# Mutating a nanobody against a Nonomuraea DUF4158 protein

The target is a DUF4158 domain-containing protein from Nonomuraea.

Target sequence: MARAPDEDELIEHWLLIGKEPDLLIGRADPSKLALALWLKFFAQHGRFPEGRSELPDEVVAFVAAQVKSPPPS

Starting nanobody, numbered sequentially along the chain: QVQLVESGGGSAQPGGSLRLSCAVSGSIDNILAYGWFRQAPGKQRELVARILSVGSATNYADSVKGRFTISRDNGWNTVYLQSNSLKPEDSAVYYCNVLTPSSDGVDFYDYWGQGTQVTVSS

Computed backbone of the complex, before any changes:
Amino acid sequence: MARAPDEDELIEHWLLIGKEPDLLIGRADPSKLALALWLKFFAQHGRFPEGRSELPDEVVAFVAAQVKSPPPS
Amino acid sequence: QVQLVESGGGSAQPGGSLRLSCAVSGSIDNILAYGWFRQAPGKQRELVARILSVGSATNYADSVKGRFTISRDNGWNTVYLQSNSLKPEDSAVYYCNVLTPSSDGVDFYDYWGQGTQVTVSS
Repeated sequence: MARAPDEDELIEHWLLIGKEPDLLIGRADPSKLALALWLKFFAQHGRFPEGRSELPDEVVAFVAAQVKSPPPS
Repeated sequence: QVQLVESGGGSAQPGGSLRLSCAVSGSIDNILAYGWFRQAPGKQRELVARILSVGSATNYADSVKGRFTISRDNGWNTVYLQSNSLKPEDSAVYYCNVLTPSSDGVDFYDYWGQGTQVTVSS
């Protein structure tokens, strides 16, 4: 099994859904990314990540794209 | 910059309760998580409880689950640790902790208070 998650795993576990994007409103960009990563990690594991090694680059990139998308206007 | 000041420590008998408080000042908008750690003499500092700065996610050390509760006020200016059913092994210096993310969002900086002593008689 590869260490990096595939696209289905990213969508299933790391896509911000429901009210999750709303929780990030008003935060600076580094805080938005960190909060989103910790929210989704907690949803999967019932605990917080202990270090960067638990957050693969592909996961970080997938979540970052969601919180840094430019607004339509 | 964040500053943390703990209070509420003291002495208790076994089975007693103490409520620890942490006054949080400075730039709280960038805080990822708030927590309580403790350190007994000759032991490593250990996590007791942590709360994420959004939502309701909390995590506790197994040794305190069901006895300790982390909470906060509405403005996130004070974080609490309600410590019930205290045991002599809970004796330690308790530290308030805050995590803030680095500029890339995946590394974190710790901020620590000065600590407050909790002593449970044996």

All structures and binding outcomes described here are computational predictions, and none has been measured.

## Trial 1: D104Y + G105N

Two neighbors in the binder's CDR3 change together. D104 only grazes target L33, and G105 lies loosely against target P30, L33, A34 and L37.

The pair is predicted to bind worse, so the starting design remains the running best. Y104 is still peripheral, while N105 rests on target P30 and L33 and hydrogen-bonds to the P30 backbone. In CDR1, binder N30 gains contact with target A28, but binder D29 and N30 lose their hydrogen bonds to target R27 and S31, respectively. The gain in one loop may come at the expense of another.

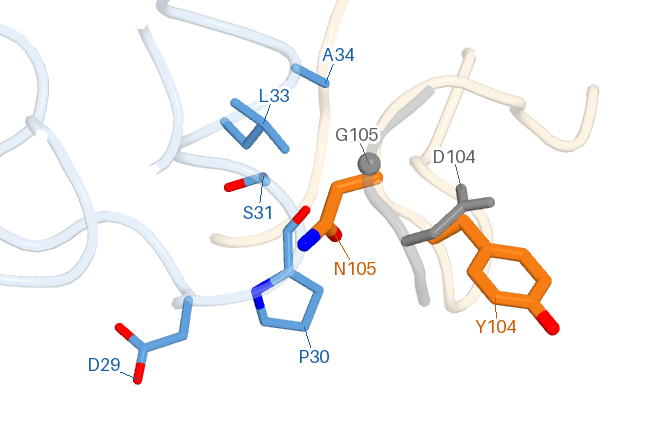
D104Y and G105N beside target D29, P30, S31, L33 and A34, with old side chains in gray, new ones in orange and target residues in blue. Each close-up shows one of several predicted models, with close polar atoms joined by dashes; the discussion ignores those that don't recur across predictions.

## Trial 2: I31L

Binder I31, in CDR1, meets target R27 through a backbone hydrogen bond. Replacing it with leucine leaves predicted binding about the same, and the mutation is not kept.

L31 preserves that bond, although binder N30 loses a hydrogen bond to target S31. An interaction made through the backbone probably has little preference between these similar side chains.

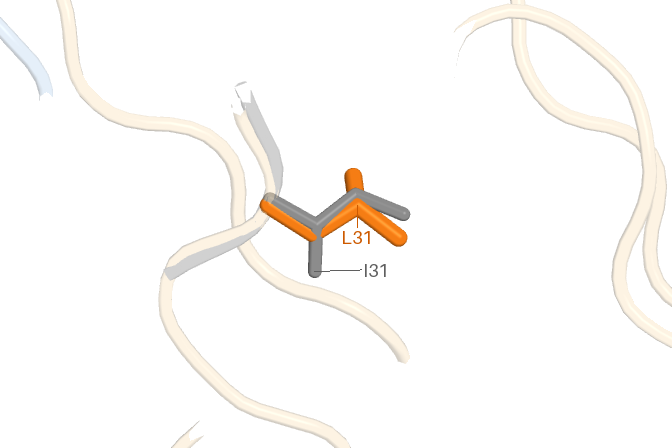
I31L, with no target residue near enough to be drawn.

## Trial 3: R50I + S53F

Both mutations put nonpolar side chains in CDR2, where binder R50 lies against target F48 and binder S53 hydrogen-bonds to target R27 through backbone and side chain.

The calculation strongly disfavors this variant, and it is discarded. I50 contacts target W38 and F48. F53 leans on target R27 without hydrogen bonding, and binder D29 and I31 also lose their backbone bonds to that arginine. Stripping R27 of polar partners is a likely cause, though R50I may contribute.

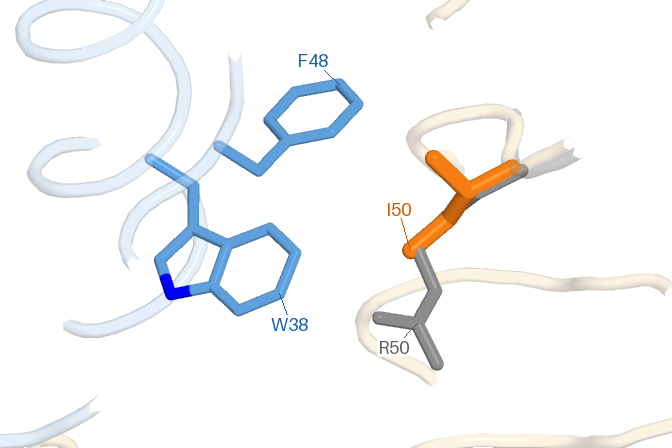
R50I with target W38 and F48.

## Trial 4: S53T

Binder S53, the CDR2 hydrogen-bond partner of target R27, now becomes threonine, which keeps the hydroxyl and adds a methyl group.

The result is expected to be a weaker binder, so serine stays. T53 retains a hydrogen bond to R27 but loses the backbone one. Backbone bonds from binder D29 and I31 to target R27, and from binder N30 to target S31, also disappear. This polar cluster seems to leave little room for a bulkier residue.

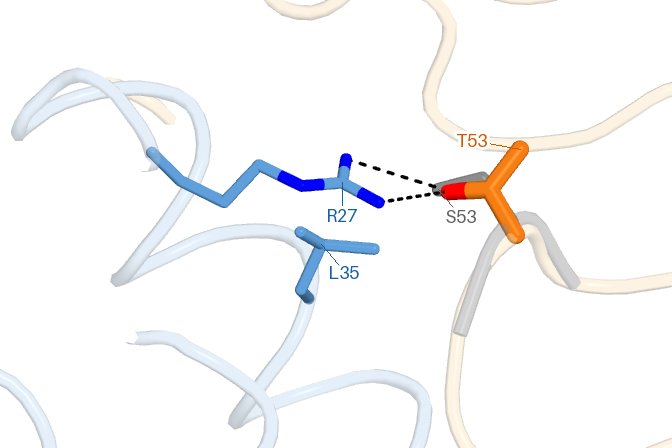
S53T near target R27 and L35.

## Trial 5: A57T

In CDR2, binder A57 rests its methyl group against the rings of target F42 and F48. Threonine here is computed to be unfavorable and is not adopted.

T57 touches the same rings, while binder D29 loses its backbone hydrogen bond to target R27. A hydroxyl may be a poor match for this aromatic patch, since shielding a polar group from water is costly unless it finds a new partner.

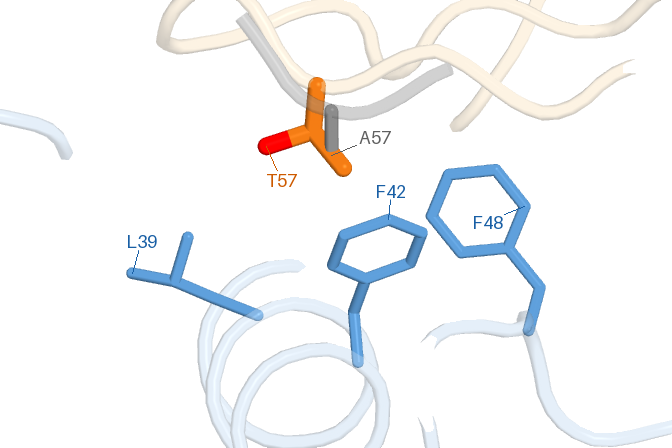
A57T beside target L39, F42 and F48.

## Trial 6: A33V + T58I

Binder A33, in CDR1, only just reaches target W38, and binder T58, in CDR2, skims target F42 and F48. Each becomes larger and more hydrophobic.

This design is predicted to bind better and becomes the running best, carrying both mutations forward. V33 now sits against W38, whereas I58 stays in marginal contact. Binder N30 loses its backbone hydrogen bond to target S31. Fuller coverage of the tryptophan is a plausible explanation, but neither mutation is tested alone, so the credit belongs to the pair.

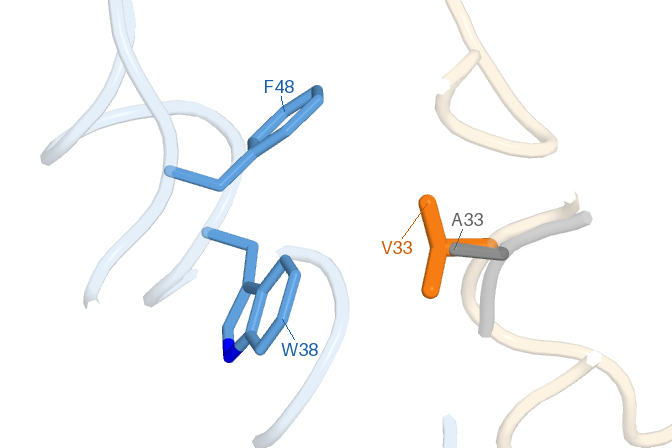
A33V with target W38 and F48.

## Trial 7: N59S

In the running best, binder N59 of CDR2 lies against target R47 and F48. Shortening it to serine makes no clear difference to computed binding, and asparagine is retained.

S59 keeps the contact with F48 and gives up the one with R47, which suggests that touching R47 adds little.

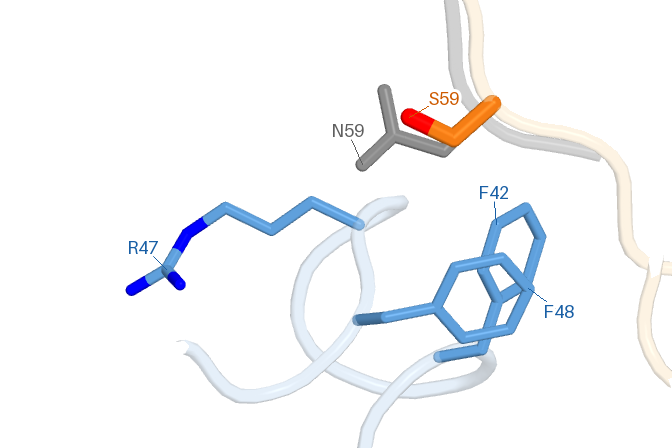
N59S near target F42, R47 and F48.

## Trial 8: L52M + A57S

Binder L52, in CDR2, nestles among target L35, W38, L39 and F48, while nearby A57 meets target F42 and F48. They become a flexible methionine and a polar serine.

The combination is disfavored by the calculation and dropped. Both new residues keep the old partners, so the contacts alone do not explain the result. A hydroxyl at position 57 may again be costly, as proposed for A57T, or methionine may fit less snugly than leucine.

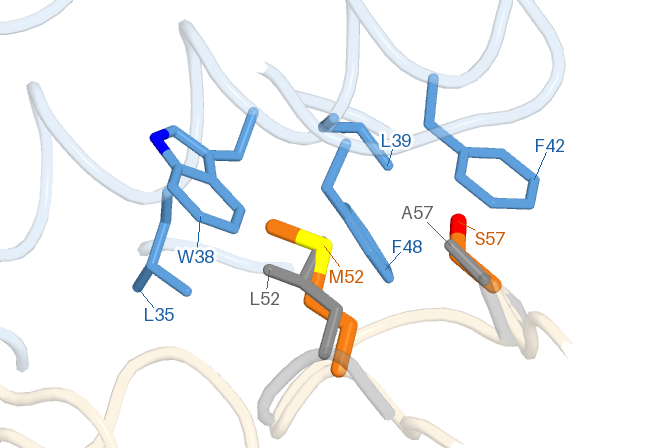
L52M and A57S among target L35, W38, L39, F42 and F48.

## Trial 9: V54N

Binder V54, in CDR2, makes hydrophobic contact with target L23 and L35. Asparagine offers a polar amide of roughly similar size.

Predicted binding is far worse, and valine stays. N54 only brushes target L23, R27 and L35. Binder N59 also loses contact with target R47, as does binder P101 with target P30. The leucines probably need a nonpolar partner, since their side chains offer an amide no hydrogen bonds.

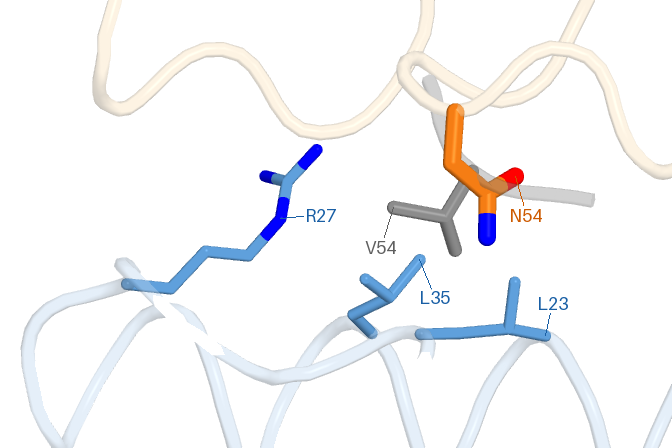
V54N with target L23, R27 and L35.

## Trial 10: A57F

The small binder residue A57, facing target F42 and F48, is replaced by phenylalanine. The calculation is essentially indifferent, so the running best keeps alanine.

F57 reaches target L39 as well as both rings, while binder P101 loses contact with target P30. Taken with the threonine and serine variants, this suggests that position 57 accepts nonpolar bulk more readily than a hydroxyl, without profiting from it.

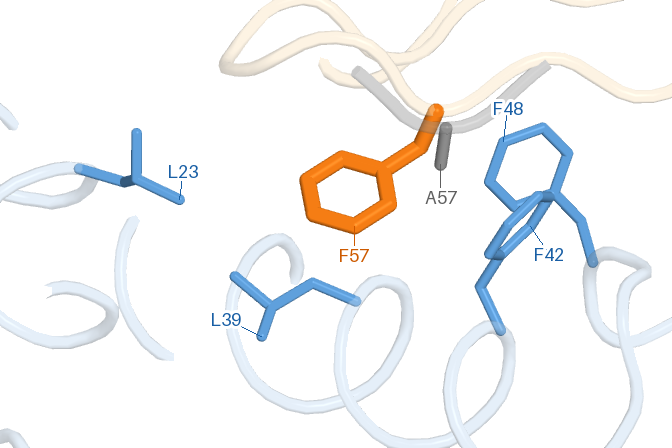
A57F beside target L23, L39, F42 and F48.

## Trial 11: L52P + L99F

Two binder leucines change together: L52 in CDR2, which contacts target L35, W38, L39 and F48, and L99 in CDR3, which also touches W38.

This variant is expected to be a much weaker binder and is set aside. It cannot be placed reliably on the target, so its contacts are unknown. Proline restricts the backbone and might distort CDR2, and phenylalanine might crowd W38, but both ideas are conjecture.

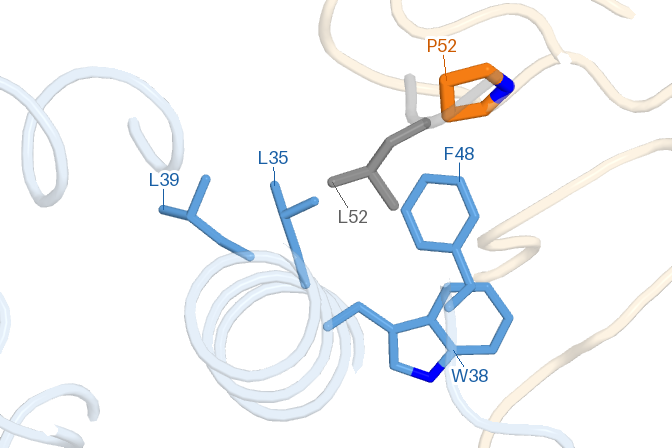
The site of L52P, with target L35, W38, L39 and F48.

## Trial 12: I51G + P101G

Glycine replaces binder I51, a CDR2 residue in glancing contact with target F48, and binder P101, which sets CDR3 against target P30, S31 and A34.

The change is computed to be highly unfavorable and is not kept. G51 remains marginal, and G101 has no consistent contact. Binder L52, N59 and V106 lose their packing against target W38, R47 and V60, respectively. Such scattered losses suggest that the glycines loosen the loops, although their separate effects are unresolved.

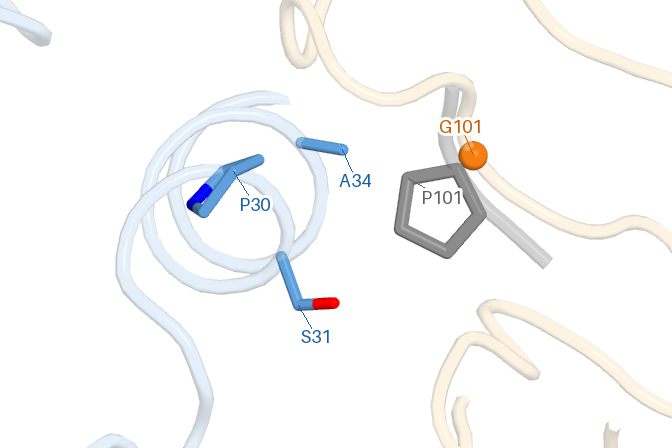
P101G near target P30, S31 and A34.

## Trial 13: L32I

Binder L32, in CDR1, lies along a target helix at A34, L35 and W38. Isoleucine has the same size but branches closer to the backbone.

The mutation is favored by the calculation and joins A33V + T58I in the running best. I32 keeps those contacts and adds target S31. Binder N30 loses its hydrogen bond to S31, and binder P101 no longer presses on target A34. A closer fit to the helix appears to outweigh these losses.

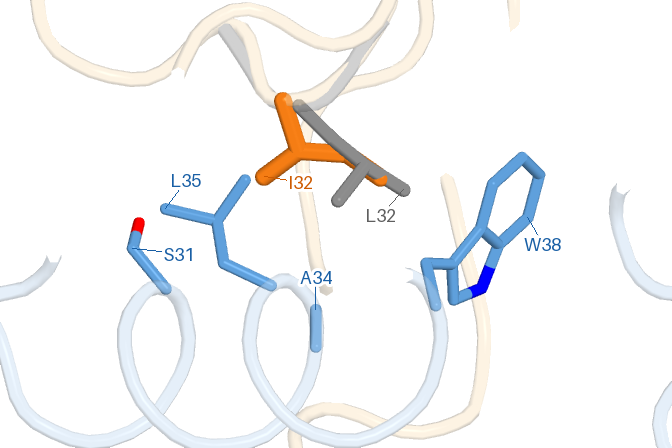
L32I against target S31, A34, L35 and W38.

## Trial 14: I32L + F108R

Binder I32, touching target S31, A34, L35 and W38, returns to leucine. Meanwhile arginine replaces binder F108, a CDR3 residue lying against A34 and W38.

The pair is predicted to bind much worse, leaving the running best unchanged. L32 no longer reaches S31, and R108 trades the ring's packing for a hydrogen bond to the backbone of target E50. Binder N30 and P101 recover the contacts lost in trial 13, but binder I31 loses its bond to target R27. The reversal presumably costs something, and removing an aromatic partner from W38 probably adds to the penalty.

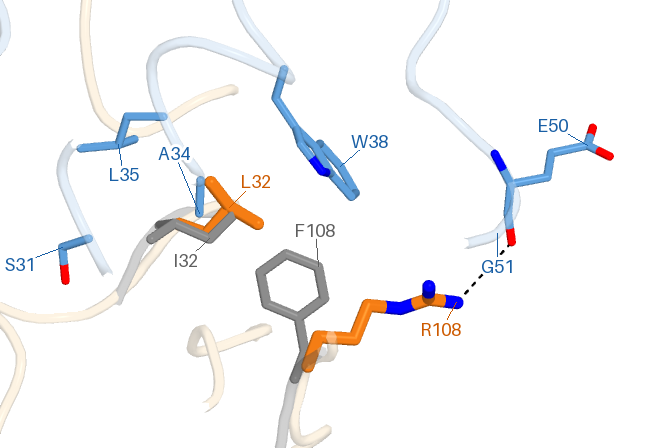
I32L and F108R with target S31, A34, L35, W38, E50 and G51.

## Trial 15: I32V + R50F

Binder I32, which spans the target helix from S31 to W38, is shortened by one carbon. Binder R50, now against target W38 and F48, becomes aromatic.

Together these mutations are computed to be unfavorable, and neither is retained. V32 holds target S31 and L35 but loses A34 and W38. F50 keeps the arginine's partners, and binder N59 gains a hydrogen bond to the backbone of target F48. Valine may be too short to span the helix, though a cost from R50F cannot be excluded.

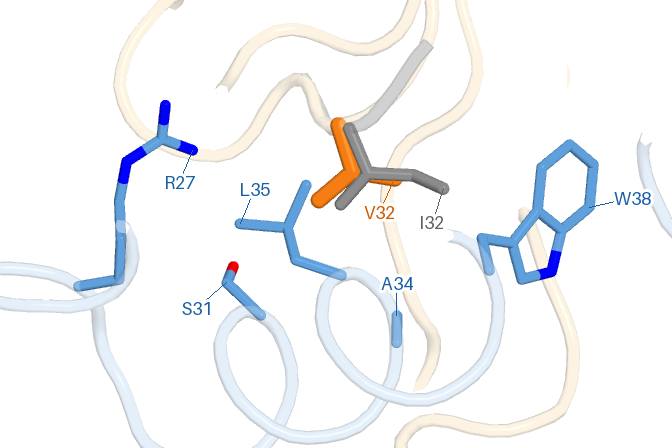
I32V beside target R27, S31, A34, L35 and W38.

## Trial 16: S56G

Binder S56 lies in CDR2 but makes no lasting contact with the target. With glycine in its place, expected binding is about equal, and serine is kept.

G56 is likewise out of steady contact, so this side chain seems to matter little to the interface.

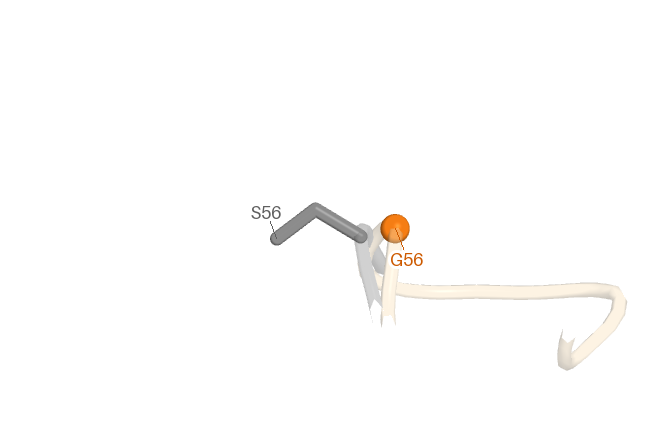
S56G, with no target residue close enough to appear.

## Trial 17: S103E

Binder S103, in CDR3, lightly touches target P30. Introducing a negatively charged glutamate is computed to be roughly neutral, and the running best stands.

E103 also just grazes P30 and forms no salt bridge. Its charge probably stays in water at the rim of the interface.

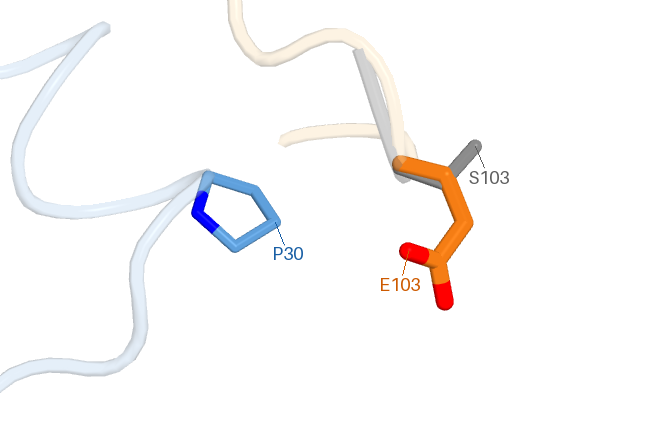
S103E near target P30.

## Trial 18: I31W

Tryptophan replaces binder I31, the CDR1 residue with a backbone hydrogen bond to target R27. The variant is expected to be a weaker binder and is not carried forward.

W31 loses that bond and scarcely meets R27, although binder P101 regains target A34. Since leucine is tolerated here, the much larger ring may shift the backbone out of bonding position.

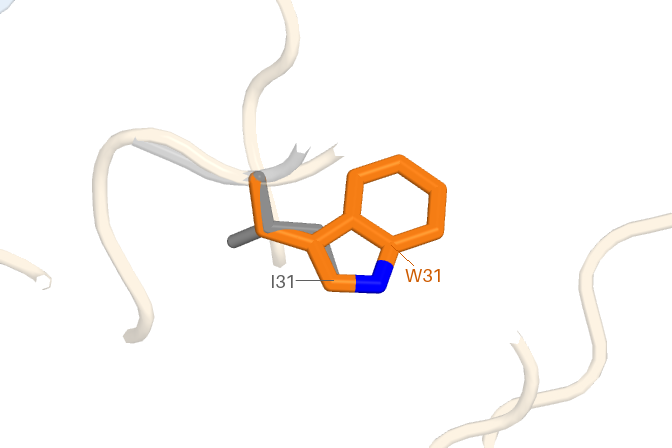
I31W, with no target residue within drawing range.

## Trial 19: P101V

Binder P101, in CDR3, now rests on target P30 and S31. Valine is similarly nonpolar but lacks the ring that constrains the backbone.

The calculation disfavors the mutation, so proline remains. V101 contacts target A34 instead. Binder D29 gains backbone hydrogen bonds to target R27 and S31, while binder R50 loses contact with target W38. Proline may hold CDR3 in a suitable shape, a reading that also fits the glycine variant of trial 12.

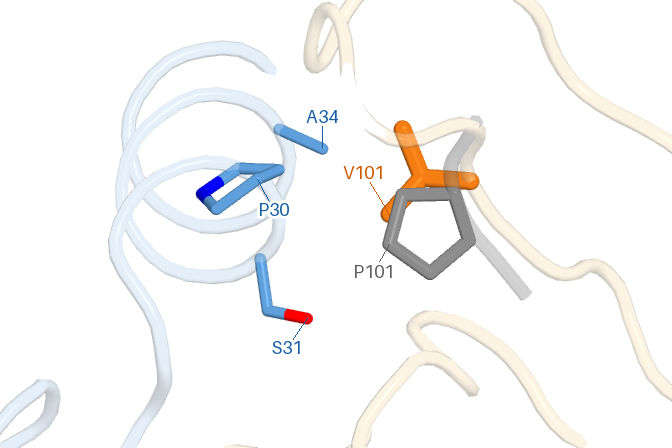
P101V with target P30, S31 and A34.

## The final design: L32I + A33V + T58I

The best design overall is the one reached in trial 13. It is predicted to bind far better than the starting nanobody, and its interface is modelled with confidence.

Final sequence: QVQLVESGGGSAQPGGSLRLSCAVSGSIDNIIVYGWFRQAPGKQRELVARILSVGSAINYADSVKGRFTISRDNGWNTVYLQSNSLKPEDSAVYYCNVLTPSSDGVDFYDYWGQGTQVTVSS

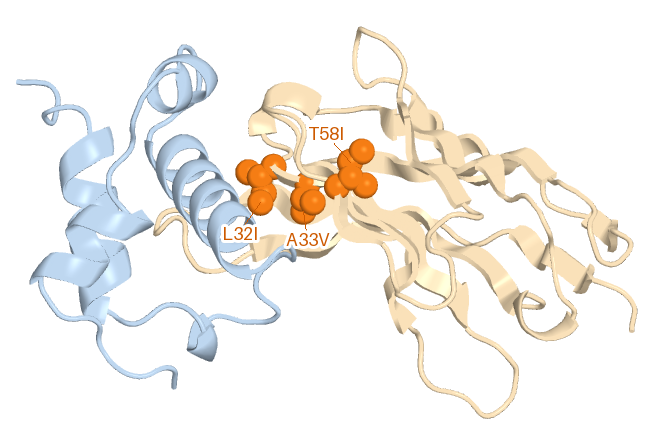
The whole final complex, with the target in pale blue, the binder in pale orange and the side chains of L32I, A33V and T58I as orange spheres.

## What this target wants from a binder

The predictions favor close nonpolar packing on the target helix bearing A34, L35, W38 and L39, and on the neighboring F42 and F48. Target W38 is central, contacted by binder I32, V33, R50, L52, L99 and F108. Isoleucine is preferred to leucine at binder position 32, and V33 with I58 is favored as a pair. Binder position 54 appears to need a hydrophobic side chain against target L23 and L35. Binder L52, L99 and F108 are best retained, though each is changed only alongside another mutation.

Near target R27, the predictions favor a small hydrogen-bonding serine at binder position 53 and a medium aliphatic residue at 31 that preserves the backbone bond. Proline is the preferred residue at binder position 101, against target P30 and S31.

The calculations argue against a polar residue at binder position 54, a hydroxyl at 57, added bulk at 31 or 53, and combinations that put proline at 52, arginine at 108 or glycines at 51 and 101. The mutations tried at 56, 59 and 103 change little. Added contacts alone do not ensure better predicted binding, and the favored changes are modest adjustments of hydrophobic shape.